Improving an antibody Fv against a NIL domain-containing protein

The target is a NIL domain-containing protein from Turneriella parva, possibly a single domain of it: MRCRVVKTLRLNVPAERVKEPFMYRMVTGYNLQPNIIEANLGPDRCGSMVVEVSGRPHDIESGILFLREADIEVEEI

The starting binder is an antibody Fv: VH: EVQLQQSGAELVRPGALVKLSCKASGFTIINFKMHWVKQRPEQGLELIGWINAGIGLTIYDPKFQDKASITADTSSNTAYLQLSSLTSEDTAVYYCAREDEDGLDYWGQGTTLTVSS VL: DIKMTQSPSSMSASLGESVTITCKASRDINNELSWYQQKPWKSPKTLIYYADNLEDGVPSRFSGSGSGQDYSLTISSLESDDTATYYCLQEYTVLYTFGSGTKLELK

Predicted starting complex, target first:
């Protein structure tokens, strides 16, 4: 069967988006397994987090496209 | 039983607009990616794009970005492909296909579009 | 953007022989490749997914192999019903790319 790949992402979430359930949408909509490594959520600053995501390569790409369409800055590290 | 029933053959004039349909049964399209694929006569298969209606995401091959519009109506469980500014190069068979973890596992029967110049 | 180079473009073979069709990707696609069969006037049908997994209902004389950039479909013990065009498809990126197809005819 398929092997899942893992990518580590750094996310910067704009203040107006910090209350949206991005991780839930990544699981339910993209068949991804996110694991939050670091998170820093400040009311007057953008949220930041480091997340490991595992899944099929194109599902990870789709998830990244989703995050970027929602104005979340995504860096693969 | 999973089925994709596509709308019937179309004969249209250049410059016109057409909307092709793909009605799903045996599953709900909100849970799957629905693809549209073009095949011109005596030529291979070409991805137009896909829609994931559950998350509101639509992806197009750049060659079709200004030609095609892919939509879905979840209440009727139907995906649509709209083609605009039709030319003879749009004459083809158009397929819809469902994607799951095993790739494009179910295909519609195809819709023949003929654009008479 | 991933290019798929499929070969040969066409071939003829005799009943009972084995044939091999190849697809080469322009980069490593991590086994995210499927093979499809399209008979004349019919919709494509899935044969193989994830490089080497046989779809339910497909005869075991069809087999897939490969990794990285290089993939193959082998059809053993050819039957007249195998006359069709075969396509590979990479599913590694969000914009899937088909190979150009291989038309197989039985003598």

In the starting complex, light Glu32 and light Glu91 form salt bridges with Arg2 and Arg56 in the target's loops, and heavy Glu99 also pairs with Arg56. CDR-L3 lies along the target helix bearing Pro57, His58, Glu61 and Ser62, while heavy Ile55 in CDR-H2 rests against target Gly29 and Tyr30.

Binder residues are marked heavy or light, and unmarked residues belong to the target. Numbering is sequential along each chain. Each variant is built on, and compared with, the best design so far, called the parent. Every structure and binding outcome here comes from computation, not experiment.

1. If light p.Asn53Glu is made, binding is predicted to be comparable to the parent's. The asparagine in CDR-L2 only grazes Met1, whereas the glutamate hydrogen bonds to its backbone. A bond at the end of a chain may be too mobile or too exposed to water to add much. The mutation is not kept.

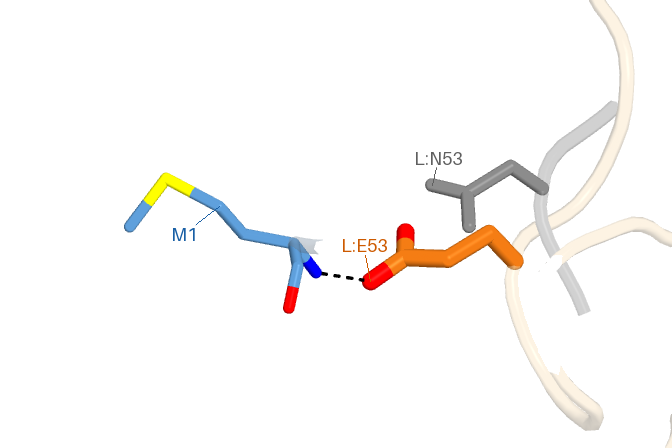
Light p.Asn53Glu beside target Met1, with the old side chain in gray, the new one in orange and the target in blue. Throughout, dashed lines are the polar contacts of just the one model drawn; the description keeps to bonds found in a majority of the models.

2. Following heavy p.Leu57Ile and light p.Glu91Asn, predicted binding is greatly reduced. In the parent, heavy Leu57 merely brushes Tyr30 and Ser62, while light Glu91 pairs with Arg2 and Arg56. The variant cannot be placed reliably on the target, so its contacts are unknown. Removing a negative charge beside the arginines is a plausible cause, although neither mutation is tested alone.

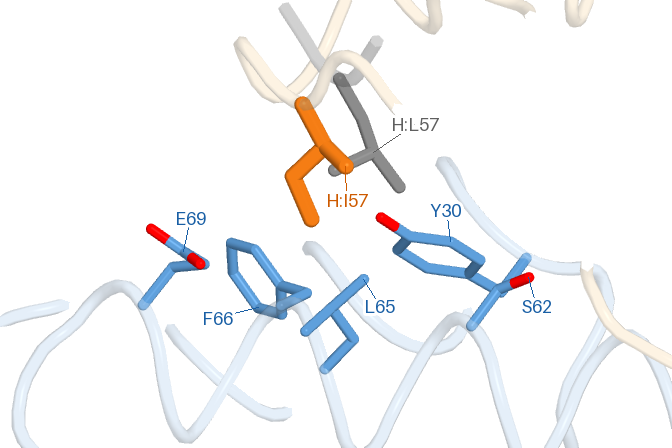
Heavy p.Leu57Ile with target Tyr30, Ser62, Leu65, Phe66 and Glu69.

3. Predicted affinity for the variant with heavy p.Lys33Asn and light p.Thr93Asn stays about the same. Heavy Lys33 in CDR-H1 has a hydrogen bond to His58 and a salt bridge to Asp59, but its replacement makes no lasting contact. Light position 93 remains marginal, and heavy Leu57 settles against Ser62. The lysine's bonds may do little more than repay the cost of shedding water. The starting design remains the parent.

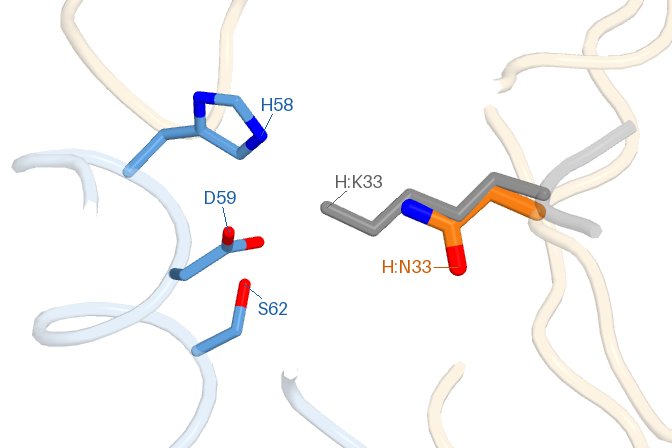
Heavy p.Lys33Asn with target His58, Asp59 and Ser62.

4. Together, heavy p.Gly54Leu and heavy p.Leu57His leave the Fv a stronger predicted binder. Heavy Leu54 reaches Thr28, where glycine had no stable contact. Heavy His57 turns a glancing contact into hydrogen bonds with Tyr30 and Glu69 and packing against Tyr30, Leu65 and Phe66. Its flat, polar ring seems suited to this mixed surface. Nearby, heavy Trp50 gains packing on Tyr30 and Ser62, and heavy Asn52 bonds to the Gly29 backbone. The credit cannot be divided, and both CDR-H2 mutations pass into the new parent.

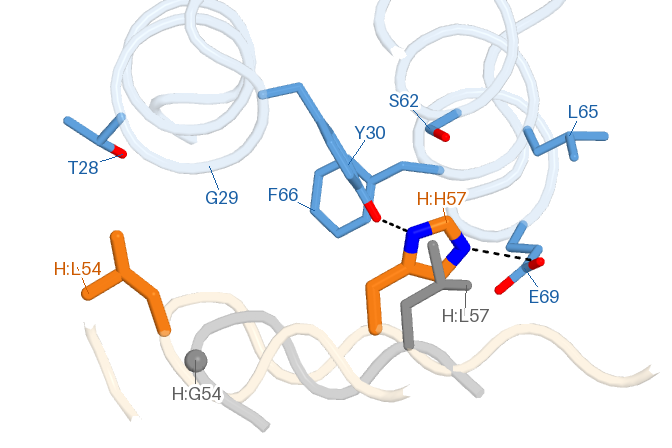
Heavy p.Gly54Leu and p.Leu57His with target Thr28, Tyr30, Leu65, Phe66 and Glu69.

5. Against the parent, the variant with heavy p.Asp100Trp and heavy p.Asp102Gln loses on predicted affinity. Before and after, these CDR-H3 positions only skim Arg56 and Arg2, respectively, so direct contacts do not explain the loss. The aspartates may help by attracting the arginines from a distance.

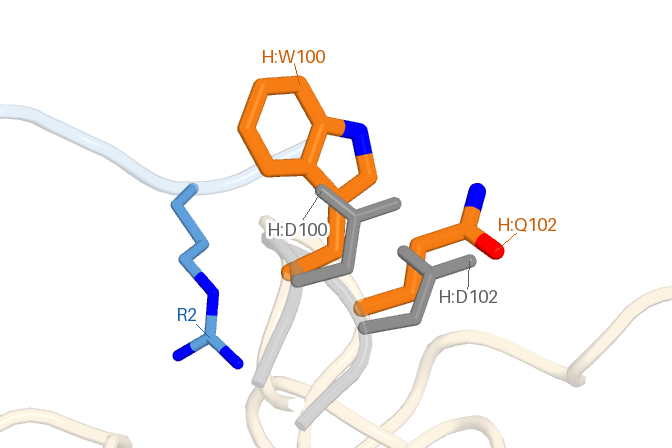
Heavy p.Asp100Trp and p.Asp102Gln with target Arg2.

6. If heavy p.Asn52Tyr and light p.Tyr96Gln are made, binding is expected to be poorer. Heavy Tyr52 preserves the bond to the Gly29 backbone and lies against Gly29 and Tyr30. Light Gln96, however, gives up the hydrogen bond and packing that tyrosine made with His58. Heavy Lys33 also loses its bond to His58, and heavy Trp50 comes away from Tyr30 and Ser62. Either the missing ring beside His58 or the added bulk in CDR-H2 could be responsible.

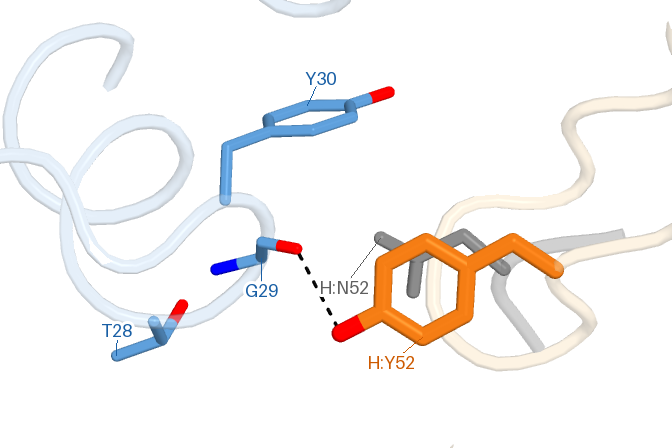
Heavy p.Asn52Tyr with target Thr28, Gly29 and Tyr30.

7. Predicted affinity for the heavy p.Lys33His variant goes up. The side chain changes partners, leaving His58 and Asp59 to bond with the Gly29 backbone and pack against Tyr30. Light Tyr96 moves its hydrogen bond from His58 to Arg56, and light Glu91 trades its Arg56 salt bridge for a backbone bond. Since the earlier variant with asparagine here only tied, the gain probably reflects what the ring adds more than the removal of lysine. This variant becomes the parent.

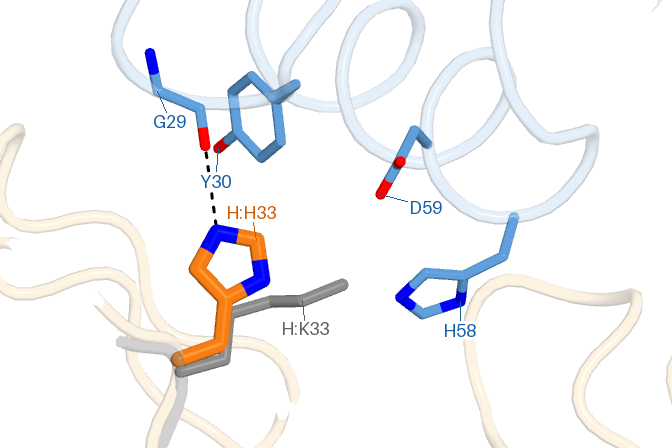
Heavy p.Lys33His with target Gly29, Tyr30, His58 and Asp59.

8. Following heavy p.Glu99Leu and heavy p.Asp102Leu, modelled binding is reduced. Heavy Glu99 pairs with Arg56 and hydrogen bonds to His58, although it sits near the like charge of Asp59. Leucine removes that repulsion but forfeits the bonds, and heavy position 102 loses its faint contact with Arg2. Light Glu91 regains its Arg56 salt bridge without rescuing the variant. Again, acidic residues in CDR-H3 appear useful.

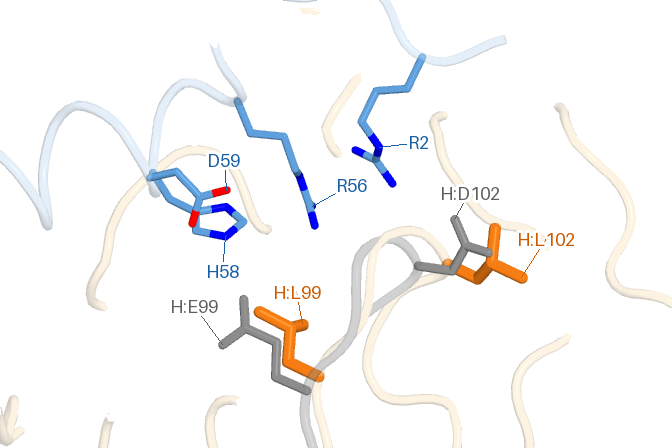
Heavy p.Glu99Leu and p.Asp102Leu with target Arg2, Arg56, His58 and Asp59.

9. Combining heavy p.His33Tyr with light p.Val94Leu leaves the Fv a weaker predicted binder. Heavy Tyr33 abandons Gly29 and Tyr30 to lean on His58 and bond with Asp59, and heavy Trp50 loses Tyr30 too. Light Leu94 keeps valine's contacts with Glu61, Ser62 and Leu65. Uncovering Tyr30 may be the cost, but a larger side chain in CDR-L3 could also contribute.

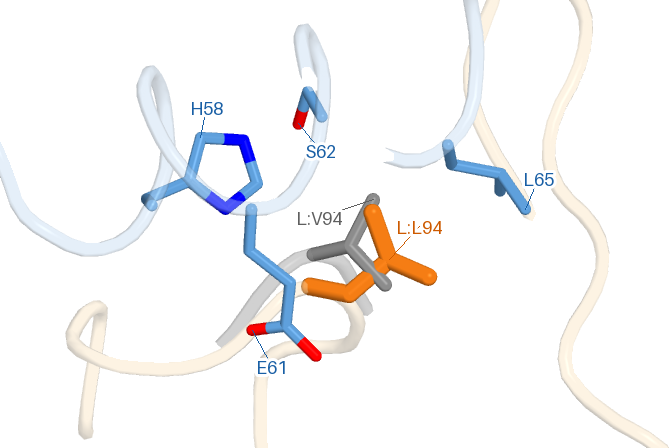
Light p.Val94Leu with target His58, Glu61, Ser62 and Leu65.

10. Against the parent, the light p.Val94Ile variant loses on computed affinity. Isoleucine retains the backbone bond to Glu61 and the packing on Glu61 and Ser62, but meets His58 in place of Leu65. Heavy Trp50 loses its own packing on His58, and neighbouring polar contacts rearrange. That an extra methylene is unfavorable suggests there is little spare room against this helix.

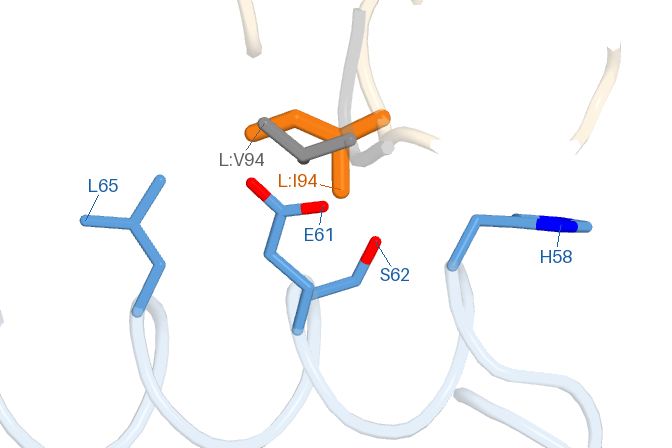
Light p.Val94Ile with target His58, Glu61, Ser62 and Leu65.

11. If heavy p.Leu54Tyr is made, binding is predicted to be poorer. Tyrosine still rests on Thr28 and even adds a hydrogen bond to it, so the local contacts do not account for the result. Elsewhere, heavy Trp50 loses Tyr30, and light Glu91 switches its salt bridge from Arg2 to Arg56. The larger ring may shift how the whole Fv sits.

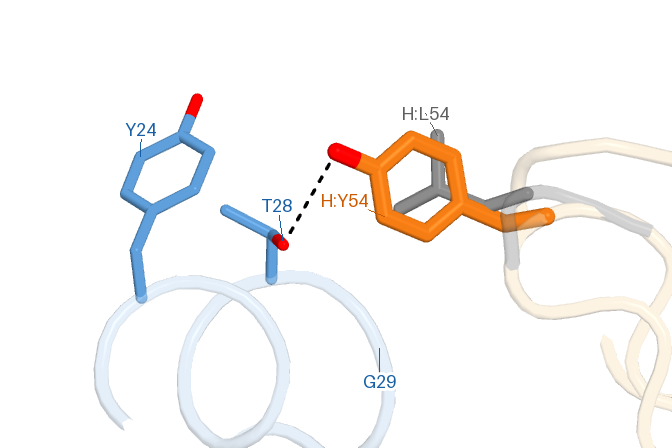
Heavy p.Leu54Tyr with target Tyr24, Thr28 and Gly29.

12. Following heavy p.His57Tyr, predicted binding is sharply reduced. Tyrosine still contacts Leu65 and Phe66 and bonds to Glu69, but it lacks histidine's hydrogen bond and packing with Tyr30. Heavy Trp50 parts from Tyr30 as well. This single mutation isolates the importance of heavy position 57, where being aromatic and polar is not enough. Histidine's smaller ring probably lets it engage Tyr30 and Glu69 at once.

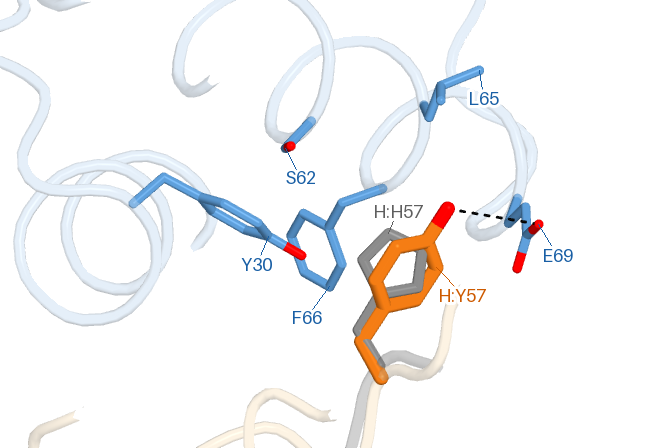
Heavy p.His57Tyr with target Tyr30, Leu65, Phe66 and Glu69.

13. Predicted affinity for the variant with heavy p.Asp100Glu and light p.Glu91Thr goes down. Heavy position 100 keeps its charge but loses its slight contact with Arg56. Light Thr91 makes a backbone bond to His58 in place of glutamate's Arg2 salt bridge and Arg56 backbone bond. The salt bridge from heavy Glu99 to Arg56 also disappears. Poorer charge pairing is a reasonable explanation, consistent with variant 2, though each case includes a second mutation.

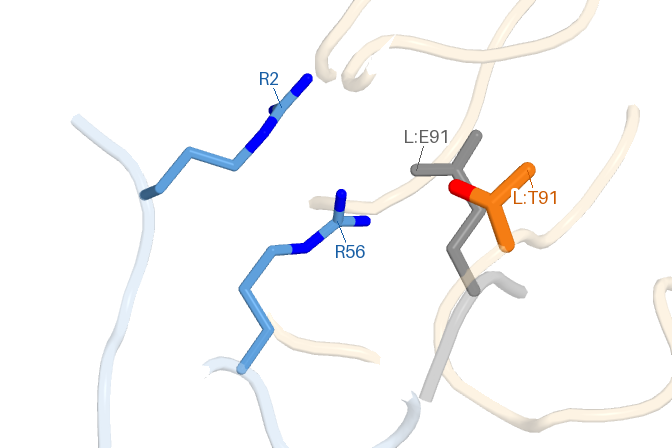
Light p.Glu91Thr with target Arg2 and Arg56.

14. Together, light p.Val94Ile and light p.Tyr96Phe leave the Fv a weaker binder in the model. Light Phe96 stays against His58 but has no hydroxyl to bond with Arg56. Light Ile94 again misses Leu65, and light Glu91 exchanges Arg2 for Arg56 as its salt-bridge partner. Because the isoleucine is already unfavorable alone, this variant does not establish what the hydroxyl is worth.

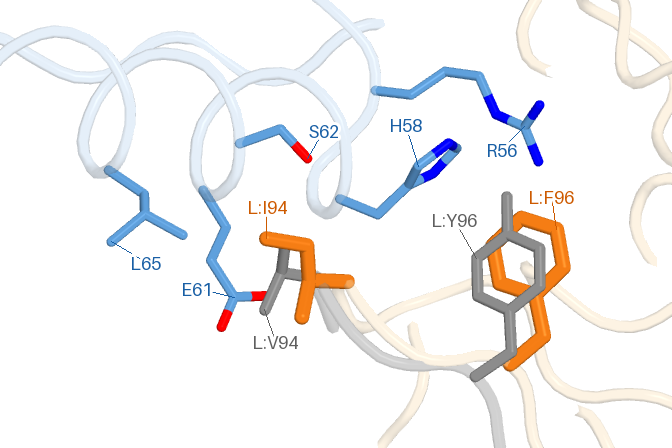
Light p.Val94Ile and p.Tyr96Phe with target Arg56, His58, Glu61, Ser62 and Leu65.

15. Against the parent, the variant with heavy p.His57Val and light p.Val94Asn loses heavily on predicted affinity. Heavy Val57 scarcely reaches Tyr30 and Phe66, and its side chain cannot replace histidine's hydrogen bonds. Light Asn94 keeps its hold on Glu61 and bonds to Ser62, but no longer packs against Ser62 or Leu65. Heavy Trp50 loses Tyr30 and His58. Variant 12 makes the missing histidine the likelier cause, without excluding the asparagine.

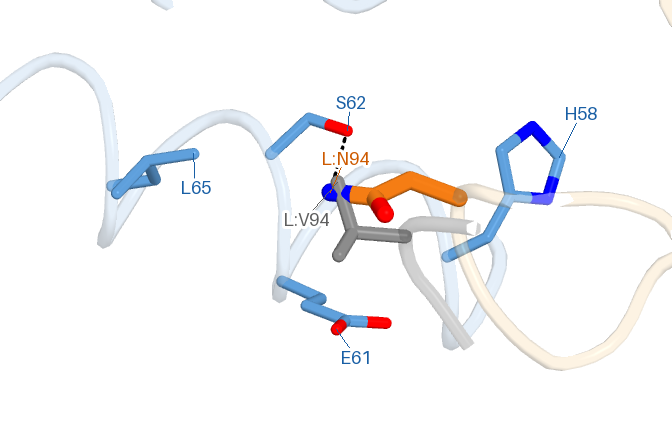
Light p.Val94Asn with target His58, Glu61, Ser62 and Leu65.

16. If heavy p.Asn52Glu and heavy p.Asp100Pro are made, binding is expected to be much poorer. Heavy Glu52 touches Gly29 but loses the bond to its backbone, as fits a carboxylate that cannot donate a hydrogen bond. Heavy His33 comes off Tyr30, and heavy Leu54 off Thr28. Heavy Pro100 loses aspartate's marginal contact with Arg56 and may constrain CDR-H3, so the damage could begin in either loop.

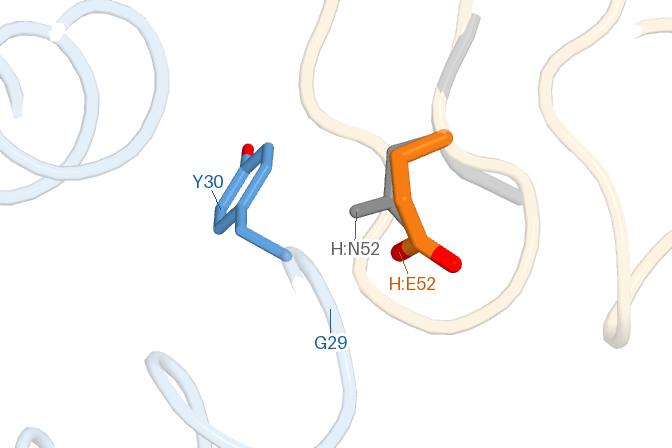
Heavy p.Asn52Glu with target Gly29 and Tyr30.

17. Following light p.Asn30Leu and light p.Val94Ala, predicted binding is enhanced. Light position 30 in CDR-L1 stays peripheral, now brushing Pro57 as well as Val5. Light Ala94 gives up Leu65 but keeps the Glu61 backbone bond and the packing on Glu61 and Ser62. Heavy Asn52 gains contact with Tyr30, heavy Ile59 meets Ser62, and light Tyr96 bonds to His58 again. Heavy Glu99 loses its His58 bond but escapes the repulsion from Asp59. A smaller side chain may let the helix seat better, although alanine is not tested alone. Both mutations are kept.

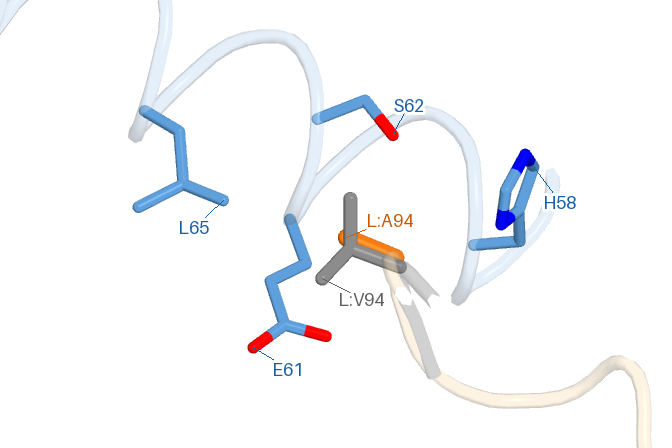
Light p.Val94Ala with target His58, Glu61, Ser62 and Leu65.

Variant 17 is the best design overall. It carries heavy p.Lys33His, p.Gly54Leu and p.Leu57His with light p.Asn30Leu and p.Val94Ala. Its interface is modelled with confidence, and it is predicted to bind far better than the starting Fv.

The final sequence is: VH: EVQLQQSGAELVRPGALVKLSCKASGFTIINFHMHWVKQRPEQGLELIGWINALIGHTIYDPKFQDKASITADTSSNTAYLQLSSLTSEDTAVYYCAREDEDGLDYWGQGTTLTVSS VL: DIKMTQSPSSMSASLGESVTITCKASRDILNELSWYQQKPWKSPKTLIYYADNLEDGVPSRFSGSGSGQDYSLTISSLESDDTATYYCLQEYTALYTFGSGTKLELK

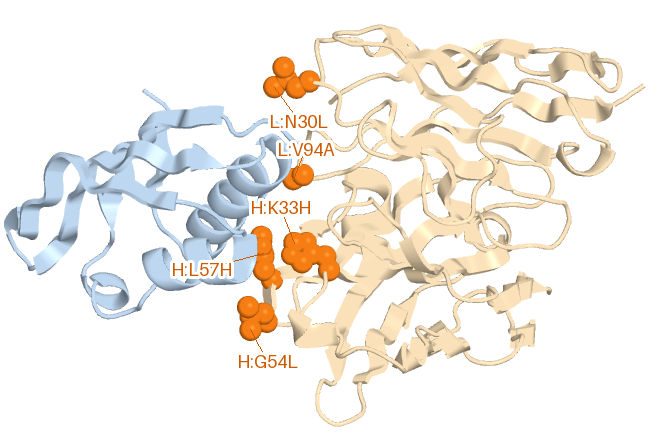
The whole final complex, with the target in pale blue, the binder in pale orange and the side chains that differ from the start as orange spheres.

Against this target, the predictions favor close coverage of Tyr30 and its helical surroundings by the heavy chain. The clearest preferences are for histidine at heavy 57, linking Tyr30 and Glu69 over Leu65 and Phe66, and histidine at heavy 33, also against Tyr30. Heavy Trp50 and heavy Ile55 supply hydrophobic packing, heavy Asn52 offers a small hydrogen-bond donor to the Gly29 backbone, and heavy Leu54 covers Thr28. Tyrosine is disfavored at heavy 54 and especially at heavy 57.

Opposite Arg2 and Arg56, the predictions favor negative charge, supplied by light Glu32, light Glu91 and heavy Glu99. Every variant that removes acidic residues from CDR-H3 or light 91 fares worse, although all are double mutants.

Along the helix from Pro57 to Ser62, the favored design uses CDR-L3 backbone hydrogen bonds, the rings of light Tyr92 and light Tyr96, and a small side chain at light 94, where residues larger than valine are best avoided. Throughout, a new hydrogen bond is predicted to be a poor trade if it comes at the expense of packing around Tyr30.